A phenylalanine on a beta strand stands out among the mostly polar and charged residues of this site on trehalose 6-phosphate phosphatase from Corynebacterium. The design aimed at it is a 68-residue minibinder. Every structure and effect here comes from a computed model of the interface, not from measurement.

Target: MTYASAADITSALSRVAAVQTLLVVSDFDGTLAGFSTEALNVPVNRESINALMELGTVAGTHSAILSGRHLAGLQQVAGEVGGIQLVGSHGAEGIELTDSQAALLDSLTAELDALIDGIDGAFIEHKPVHRVLHYRKVSPELHDDLVARARSLEAEGVHVTHGKCIEEFSVVDVTKGTWISQARDRYNADAVVFLGDDFTDENGMRALGPNDLGVRVGEGETLAHLRVPDLEAVEALLKELLQMRRTVLPA

Starting binder: MLAKNSVLLKTIETDYGGYTSRLEFYKNVKHDRFYYYVYAPRVADEDLKYDMHPEFYKMFKKVVKENR

Predicted complex (target, then binder):
């Protein structure tokens, strides 16, 4: 998939901008905010944030930021976001594990620890409801076997997401995709626009239907309908969508 | 936000290769389980990006050991 032309973007936006109820969901890092050297001094594209805020003021139009950052962290770096729903932890913010899920997480942790025992460069990142196998530093000749053995741990109640040199295990059935599906129902949205740049965003792209619009920022395999190169392209896209929504639904 | 029954154990701000990150280490006291959040910059250097994670994990293991 090549980068979309201006005409491709206008055509796609014209379709989704015409619906009665529109939900616009965006990832944060790499989509609304750029590279930096400081974790808490984030170069936010204020024009993109402003466009999302203004979209949320249009009749039948809702906006959200759906981030891997936990909610407090996202609030700290996003600045003024009036009217935008902020959603942290890939949609899993604040989930309490049941005793059954907690036991499953413990069993999964033990299995993963045993699986990587003696394998230089492998380690398991601990998140509240996830375990993440990192294998980039493992000798490349061992990758396929390690991944196959890790993926064999998928079972009832344990979900696996594949990323760049990681295998992410979850004991809850919540992803950016499930969040988007639930939000569609909650807002009674006729279409969803979703923008993202990462493998966790591909879970969100997978939740989109033929009437929706997925936008991938940058390189990589994607299920999105359009690919745009950078933050500036996202800004332009959001501004064009805002202008169209105001024209189609003046009041 | 913190899951119910989570206690913040430690905050570490770190510099790796000129990139600053913030780590927050938690314990869920109901299930006696540790976890951590990483606030890292979006790093352009792919190799440096991936070199950070093993260092964060080493810090995590140390925090767990100190709080058992």
């Amino acid at each position: 998939m090549t980068y979309a032309s201006a005409a491709d973007i206008t055509s796609a936006l014209s379709r989704v901008a015409a619906v009665q109820t529109l939900l616009v969901v965006s990832d944060f890092d790499g989509t609304l905010a750029g590279f930096s050297t400081e974790a808490l001094n984030v170069p936010v594209n204020r024009e993109s944030i402003n466009a999302l805020m203004e979209l949320g003021t249009v009749a039948g139009t809702h906006s959200a930021i759906l981030s891997g950052r936990h909610l407090a962290g996202l609030q700290q770096v996003a600045g003024e976001v009036g009217g935008i729903q902020l959603v942290g932890s890939h949609g899993a913010e604040g989930i309490e594990l049941t005793d059954s899920q907690a036991a499953l997480l413990d069993s999964l942790t033990a299995e993963l620890d045993a699986l990587i025992d003696g394998i230089d460069g492998a380690f398991i990142e601990h998140k509240p409801v996830h375990r993440v196998l990192h294998y980039r530093k493992v000798s490349p000749e061992l990758h396929d076997d390690l991944v196959a053995r890790a993926r064999s741990l998928e079972a009832e109640g344990v979900h696996v997401t594949h990323g760049k040199c990681i295998e992410e295990f979850s004991v809850v059935d919540v992803t950016k995709g499930t969040w988007i599906s639930q939000a569609r129902d909650r807002y009674n949205a006729d279409a969803v626009v979703f923008l993202g740049d990462d493998f966790t965003d591909e879970n969100g792209m997978r939740a989109l239907g033929p009437n929706d619009l997925g936008v991938r920022v940058g390189e990589g395999e994607t299920l999105a309908h359009l690919r745009v190169p950078d933050l500036e392209a996202v800004e332009a896209l959001l501004k064009e969508l805002l202008q169209m929504r105001r024209t189609v639904l003046p009041a | 936000m913190l899951a119910k029954n989570s206690v913040l154990l430690k905050t570490i701000e770190t510099d790796y290769g000129g990139y600053t990150s913030r780590l927050e280490f938690y314990k869920n006291v109901k299930h006696d389980r540790f976890y951590y959040y990483v606030y890292a910059p979006r790093v352009a250097d792919e190799d440096l990006k991936y070199d950070m994670h093993p260092e964060f994990y080493k810090m995590f293991k140390k925090v767990v050991k100190e709080n058992r």

Each trial makes one substitution in the template, meaning the best binder so far.

## Trial 1: position 43

We begin with valine 43 to leucine, in a binder loop where valine only grazes target Phe35. With leucine, predicted binding holds steady. The longer side chain merely brushes target Phe35 and Ser36, probably burying too little surface to matter. Valine stays.

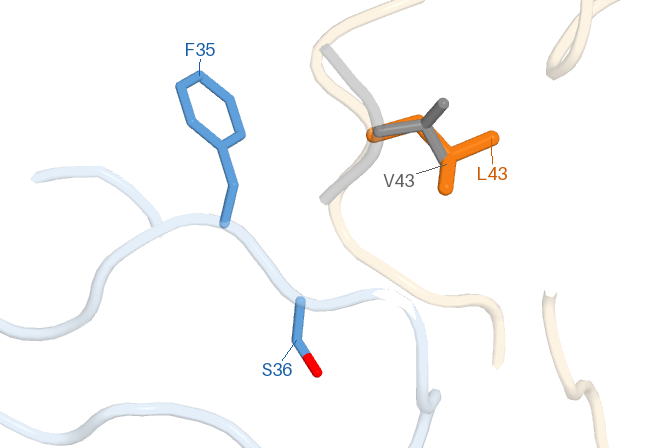
Valine 43 (gray) to leucine (orange), with target Phe35 and Ser36 in blue. Each close-up shows one of several predicted models, with close polar atoms joined by dashes; a bond that most other predictions lack is treated as absent in the text.

## Trial 2: position 51

Aspartate 51 to glycine replaces a helix residue that forms a salt bridge with target Lys137. This variant is predicted to bind worse and is dropped. Glycine makes no steady contact, and a backbone hydrogen bond between binder Thr20 and target Ala39 disappears. Glycine's flexibility may unsettle the helix.

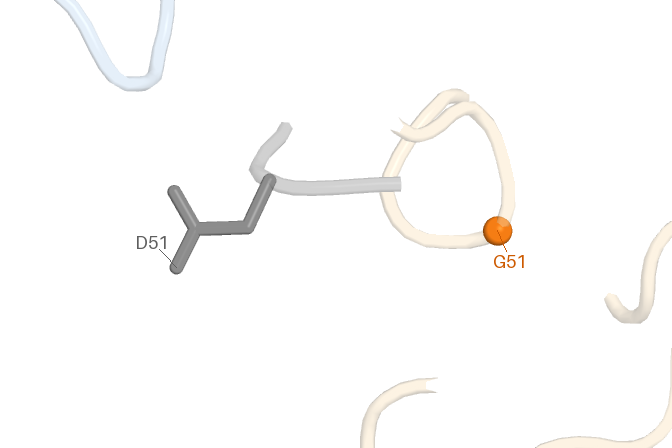
Aspartate 51 to glycine, with the old binder overlaid on the new pose.

## Trial 3: position 51

Aspartate 51 to alanine removes the same bridge to target Lys137. The variant shows essentially unchanged predicted binding, and the template keeps aspartate. Alanine has no lasting contact either, but it suits a helix. That suggests the bridge is dispensable and glycine's cost comes from the backbone.

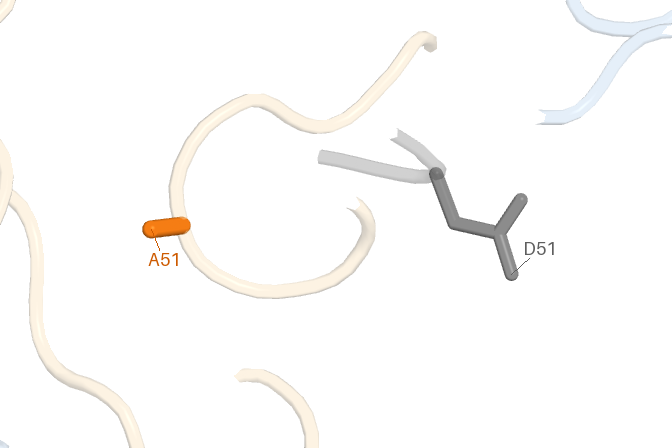
Aspartate 51 to alanine, with the old binder overlaid on the new pose.

## Trial 4: position 39

Tyrosine 39 to aspartate alters the binder's third strand, where tyrosine rests against target Leu40, His70 and Gly73 and hydrogen bonds to His70. Once it is made, the modelled interaction is strengthened, and this becomes the template.

Aspartate keeps the Leu40 contact and the His70 bond, and adds a salt bridge with target Arg69. Binder Arg22 also gains a hydrogen bond to target Gln76. A small acid plausibly suits the neighbourhood of Arg69 better than a bulky ring.

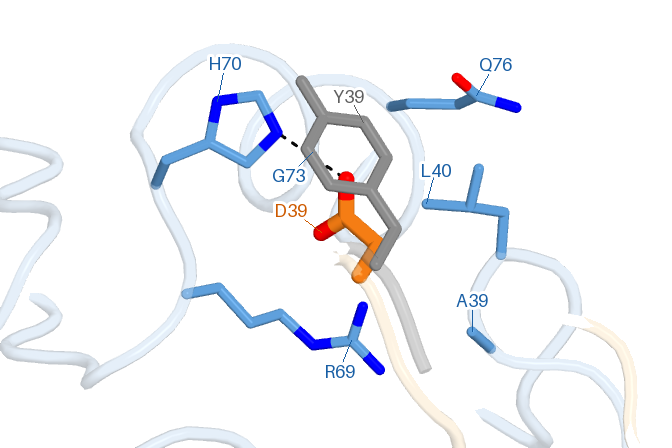
Tyrosine 39 to aspartate, with target Leu40, Arg69, His70, Gly73 and Gln76.

## Trial 5: position 3

Alanine 3 to valine enlarges a loop residue that skims target Ile95 and Glu96. If the binder takes valine, the complex is expected to form about as readily. Valine finds no steady partner, so this position looks peripheral. Alanine stays.

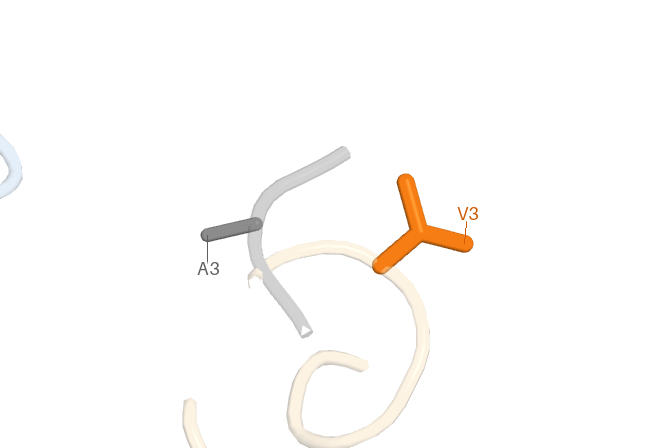
Alanine 3 to valine, with the old binder overlaid on the new pose.

## Trial 6: position 41

Proline 41 to tyrosine changes a loop residue nestled against target Thr37 and Ala39. It leaves the predicted hold far looser and is discarded. The variant cannot be placed reliably on the target, so there are no new contacts to interpret. Proline may fix the loop's shape, or tyrosine may simply be too large.

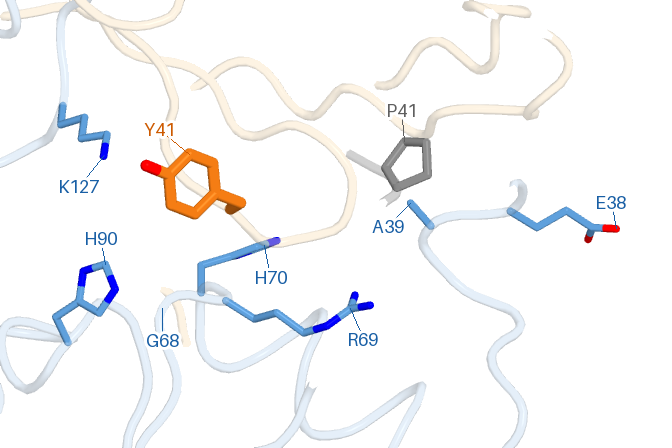
Proline 41 to tyrosine, overlaid on the earlier pose, with target Glu38, Ala39, Arg69, His70 and Lys127.

## Trial 7: position 33

Next is arginine 33 to glutamine, on the third strand. Arginine lies against target Ala102 and Leu105, hydrogen bonds to the Ala102 backbone and pairs with Asp106, although the target's positive Arg131 is close by. With glutamine, predicted binding weakens sharply, so arginine stays.

No trustworthy pose emerges. Being shorter and neutral, glutamine probably cannot reproduce arginine's combination of reach, packing and charge pairing.

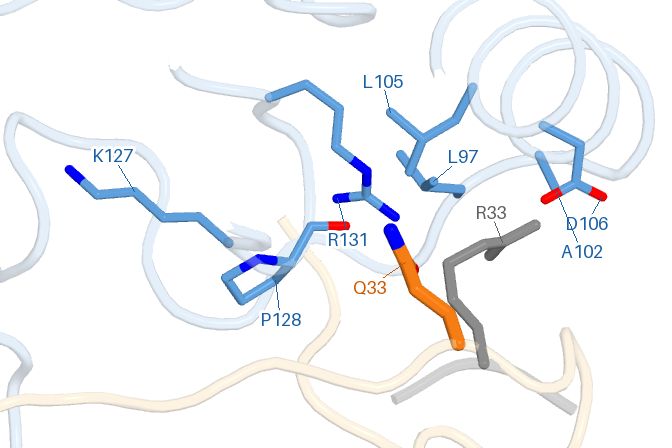
Arginine 33 to glutamine, overlaid on the earlier pose, with target Ala102, Leu105, Asp106 and Arg131.

## Trial 8: position 4

Lysine 4 to histidine swaps a loop residue that, in the template, makes only glancing contact with target Glu96. Here's the deal with this variant: it is predicted to bind about the same. Histidine settles against Glu96, and binder Arg42 regains a backbone hydrogen bond with target Ser36, but these added contacts bring no evident benefit. Lysine stays.

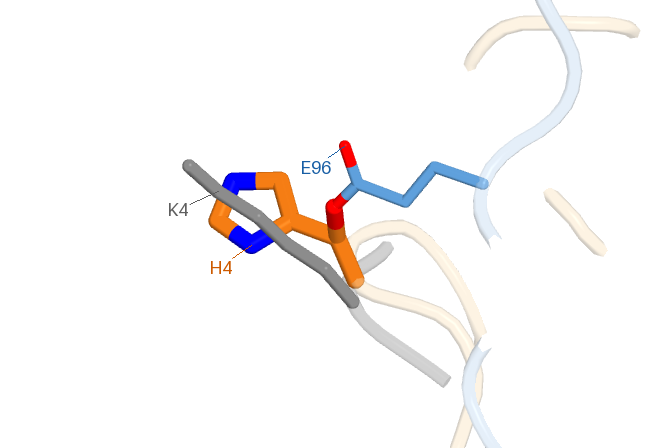
Lysine 4 to histidine, with target Glu96.

## Trial 9: position 54

Proline 54 to leucine changes a helix residue that leans on target Phe123, the phenylalanine mentioned at the outset. The variant shows greatly improved predicted binding and becomes the template.

Leucine touches the same ring, while contacts appear elsewhere, including binder Tyr36 with target His126 and binder Glu46 with target Arg136. Proline lacks the backbone amide hydrogen that helices use for bonding, so replacing it may let this helix sit better.

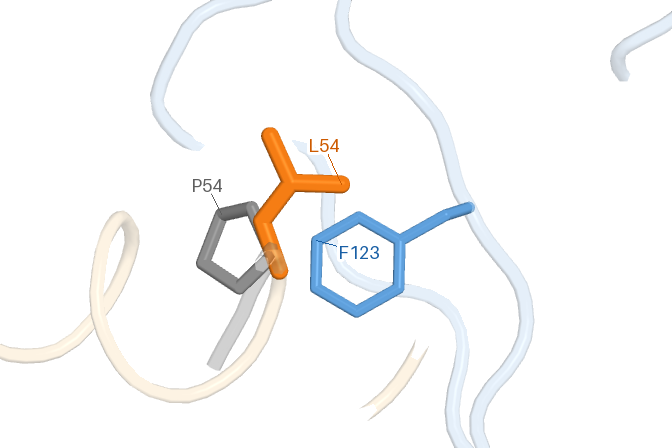
Proline 54 to leucine, with target Phe123.

## Trial 10: position 54

Leucine 54 to glutamine puts a polar side chain where leucine meets target Phe123. Once it is made, the predicted interaction is preserved, and the template keeps leucine. Glutamine still lies against the ring, now joined by binder His53. The earlier gain therefore seems to owe more to losing proline than to leucine's hydrophobicity.

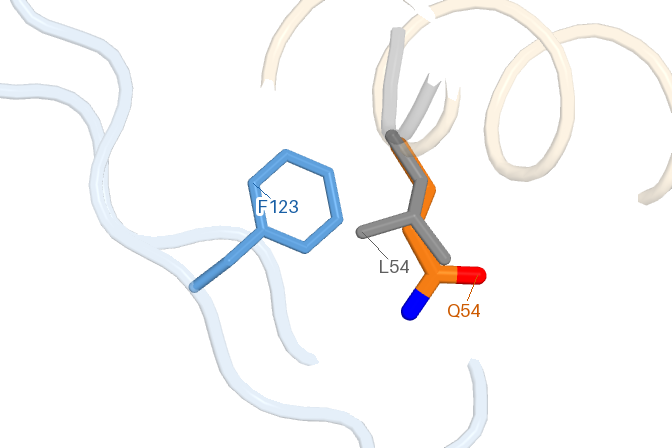
Leucine 54 to glutamine, with target Phe123.

## Trial 11: position 50

Tyrosine 50 to leucine also falls in the helix. In the template, tyrosine contacts target Phe123, His134, Arg136 and Lys137 and hydrogen bonds to the backbone of Gly121. If the binder takes leucine, the complex is expected to form far less readily, so tyrosine stays.

Leucine keeps the packing partners but loses the hydrogen bond, and binder Tyr35, Tyr36 and Asp47 also shed contacts. Tyrosine likely anchors the helix, though this trial cannot separate the hydroxyl's contribution from the ring's.

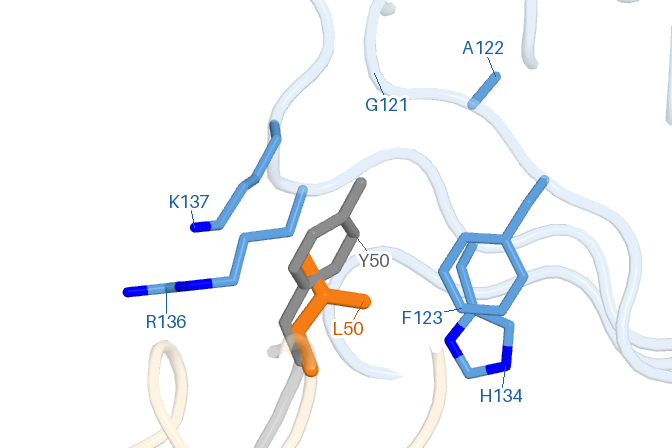
Tyrosine 50 to leucine, with target Gly121, Phe123, His134, Arg136 and Lys137.

## Trial 12: position 46

Glutamate 46 to glutamine neutralizes a helix residue that forms salt bridges with target Arg136 and Lys164. It leaves the predicted hold as it was, and glutamate stays. Glutamine touches both residues without pairing charges. The bridges may be worth little because water competes for these groups.

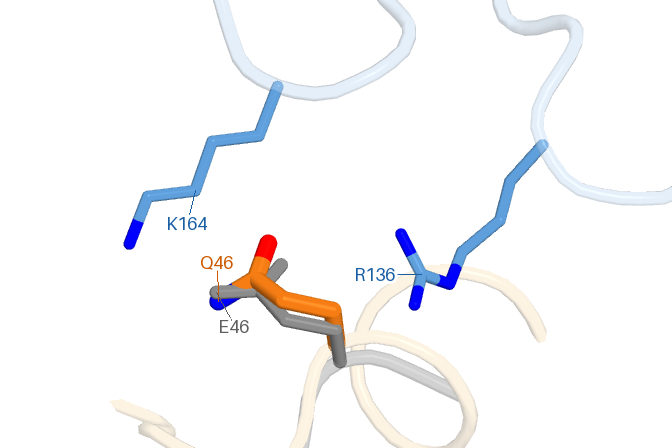
Glutamate 46 to glutamine, with target Arg136 and Lys164.

## Trial 13: position 54

Leucine 54 to methionine replaces the branched side chain on target Phe123 with a more flexible one. With methionine, predicted binding holds steady, and leucine stays. Methionine reaches the same ring, again suggesting that a helix-friendly residue matters more here than exact shape.

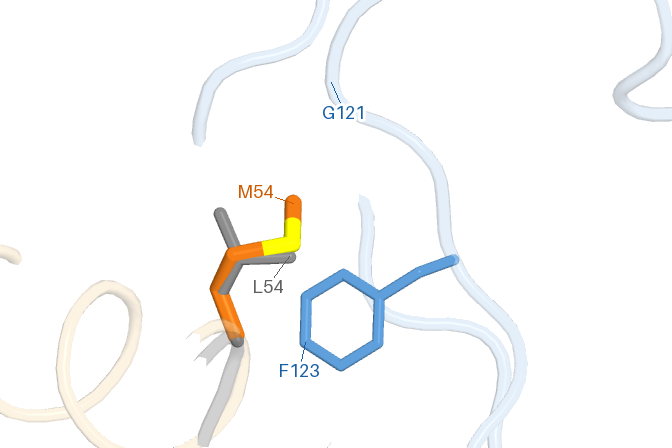
Leucine 54 to methionine, with target Gly121 and Phe123.

## Trial 14: position 24

Glutamate 24 to threonine shortens a second-strand residue that hydrogen bonds to target His70. This variant is predicted to bind about the same, so glutamate stays. Threonine rests against His70 without the bond. Either that packing compensates or the bond contributes little.

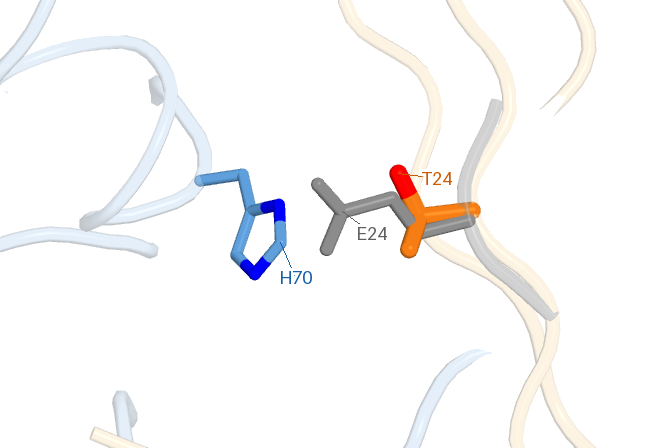
Glutamate 24 to threonine, with target His70.

## Trial 15: position 46

Glutamate 46 to alanine removes most of the side chain that pairs with target Arg136 and Lys164. The variant shows essentially unchanged predicted binding and is not adopted. Alanine touches only Arg136. Taken with the glutamine result, this suggests that neither charge nor length is important here.

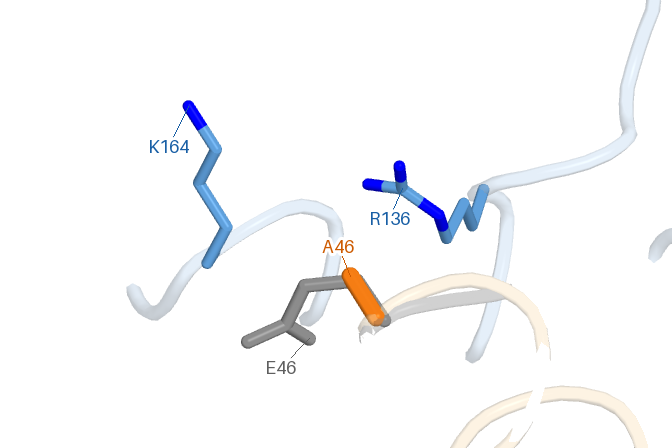
Glutamate 46 to alanine, with target Arg136 and Lys164.

## What this target wants

The best design carries tyrosine 39 to aspartate and proline 54 to leucine. It is predicted to bind far better than the start, with a confidently modelled interface.

Final binder: MLAKNSVLLKTIETDYGGYTSRLEFYKNVKHDRFYYYVDAPRVADEDLKYDMHLEFYKMFKKVVKENR

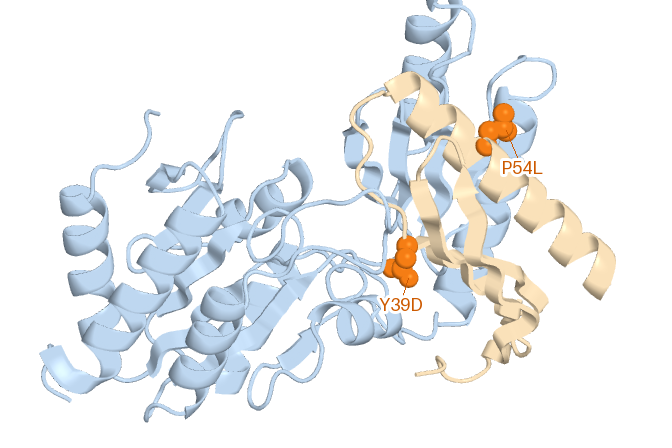
The final complex, with the target pale blue, the binder pale orange, and binder Asp39 and Leu54 as orange spheres.

The predictions favor keeping three binder residues: Arg33, long and positive, facing target Asp106; Pro41, compact and rigid, against target Thr37 to Ala39; and Tyr50, with its ring beside target Phe123 and a hydrogen bond to Gly121. Each is tested with only one replacement. Binder Thr20 and Tyr36 also make backbone hydrogen bonds to the target, but neither is varied.

At binder position 39, the predictions favor aspartate over tyrosine. Its bridge to target Arg69 is absent from the final model, so smaller size may count as much as charge. At position 54 they favor a helix-compatible residue against target Phe123, with leucine, glutamine and methionine serving about equally.

Binder positions 3, 4, 24, 43 and 46 tolerate the substitutions tried, and the salt bridges from 46 and 51 look individually optional. What the predictions disfavor is glycine at 51 or proline at 54 in the helix, a bulky ring at 41, and giving up Arg33 or Tyr50.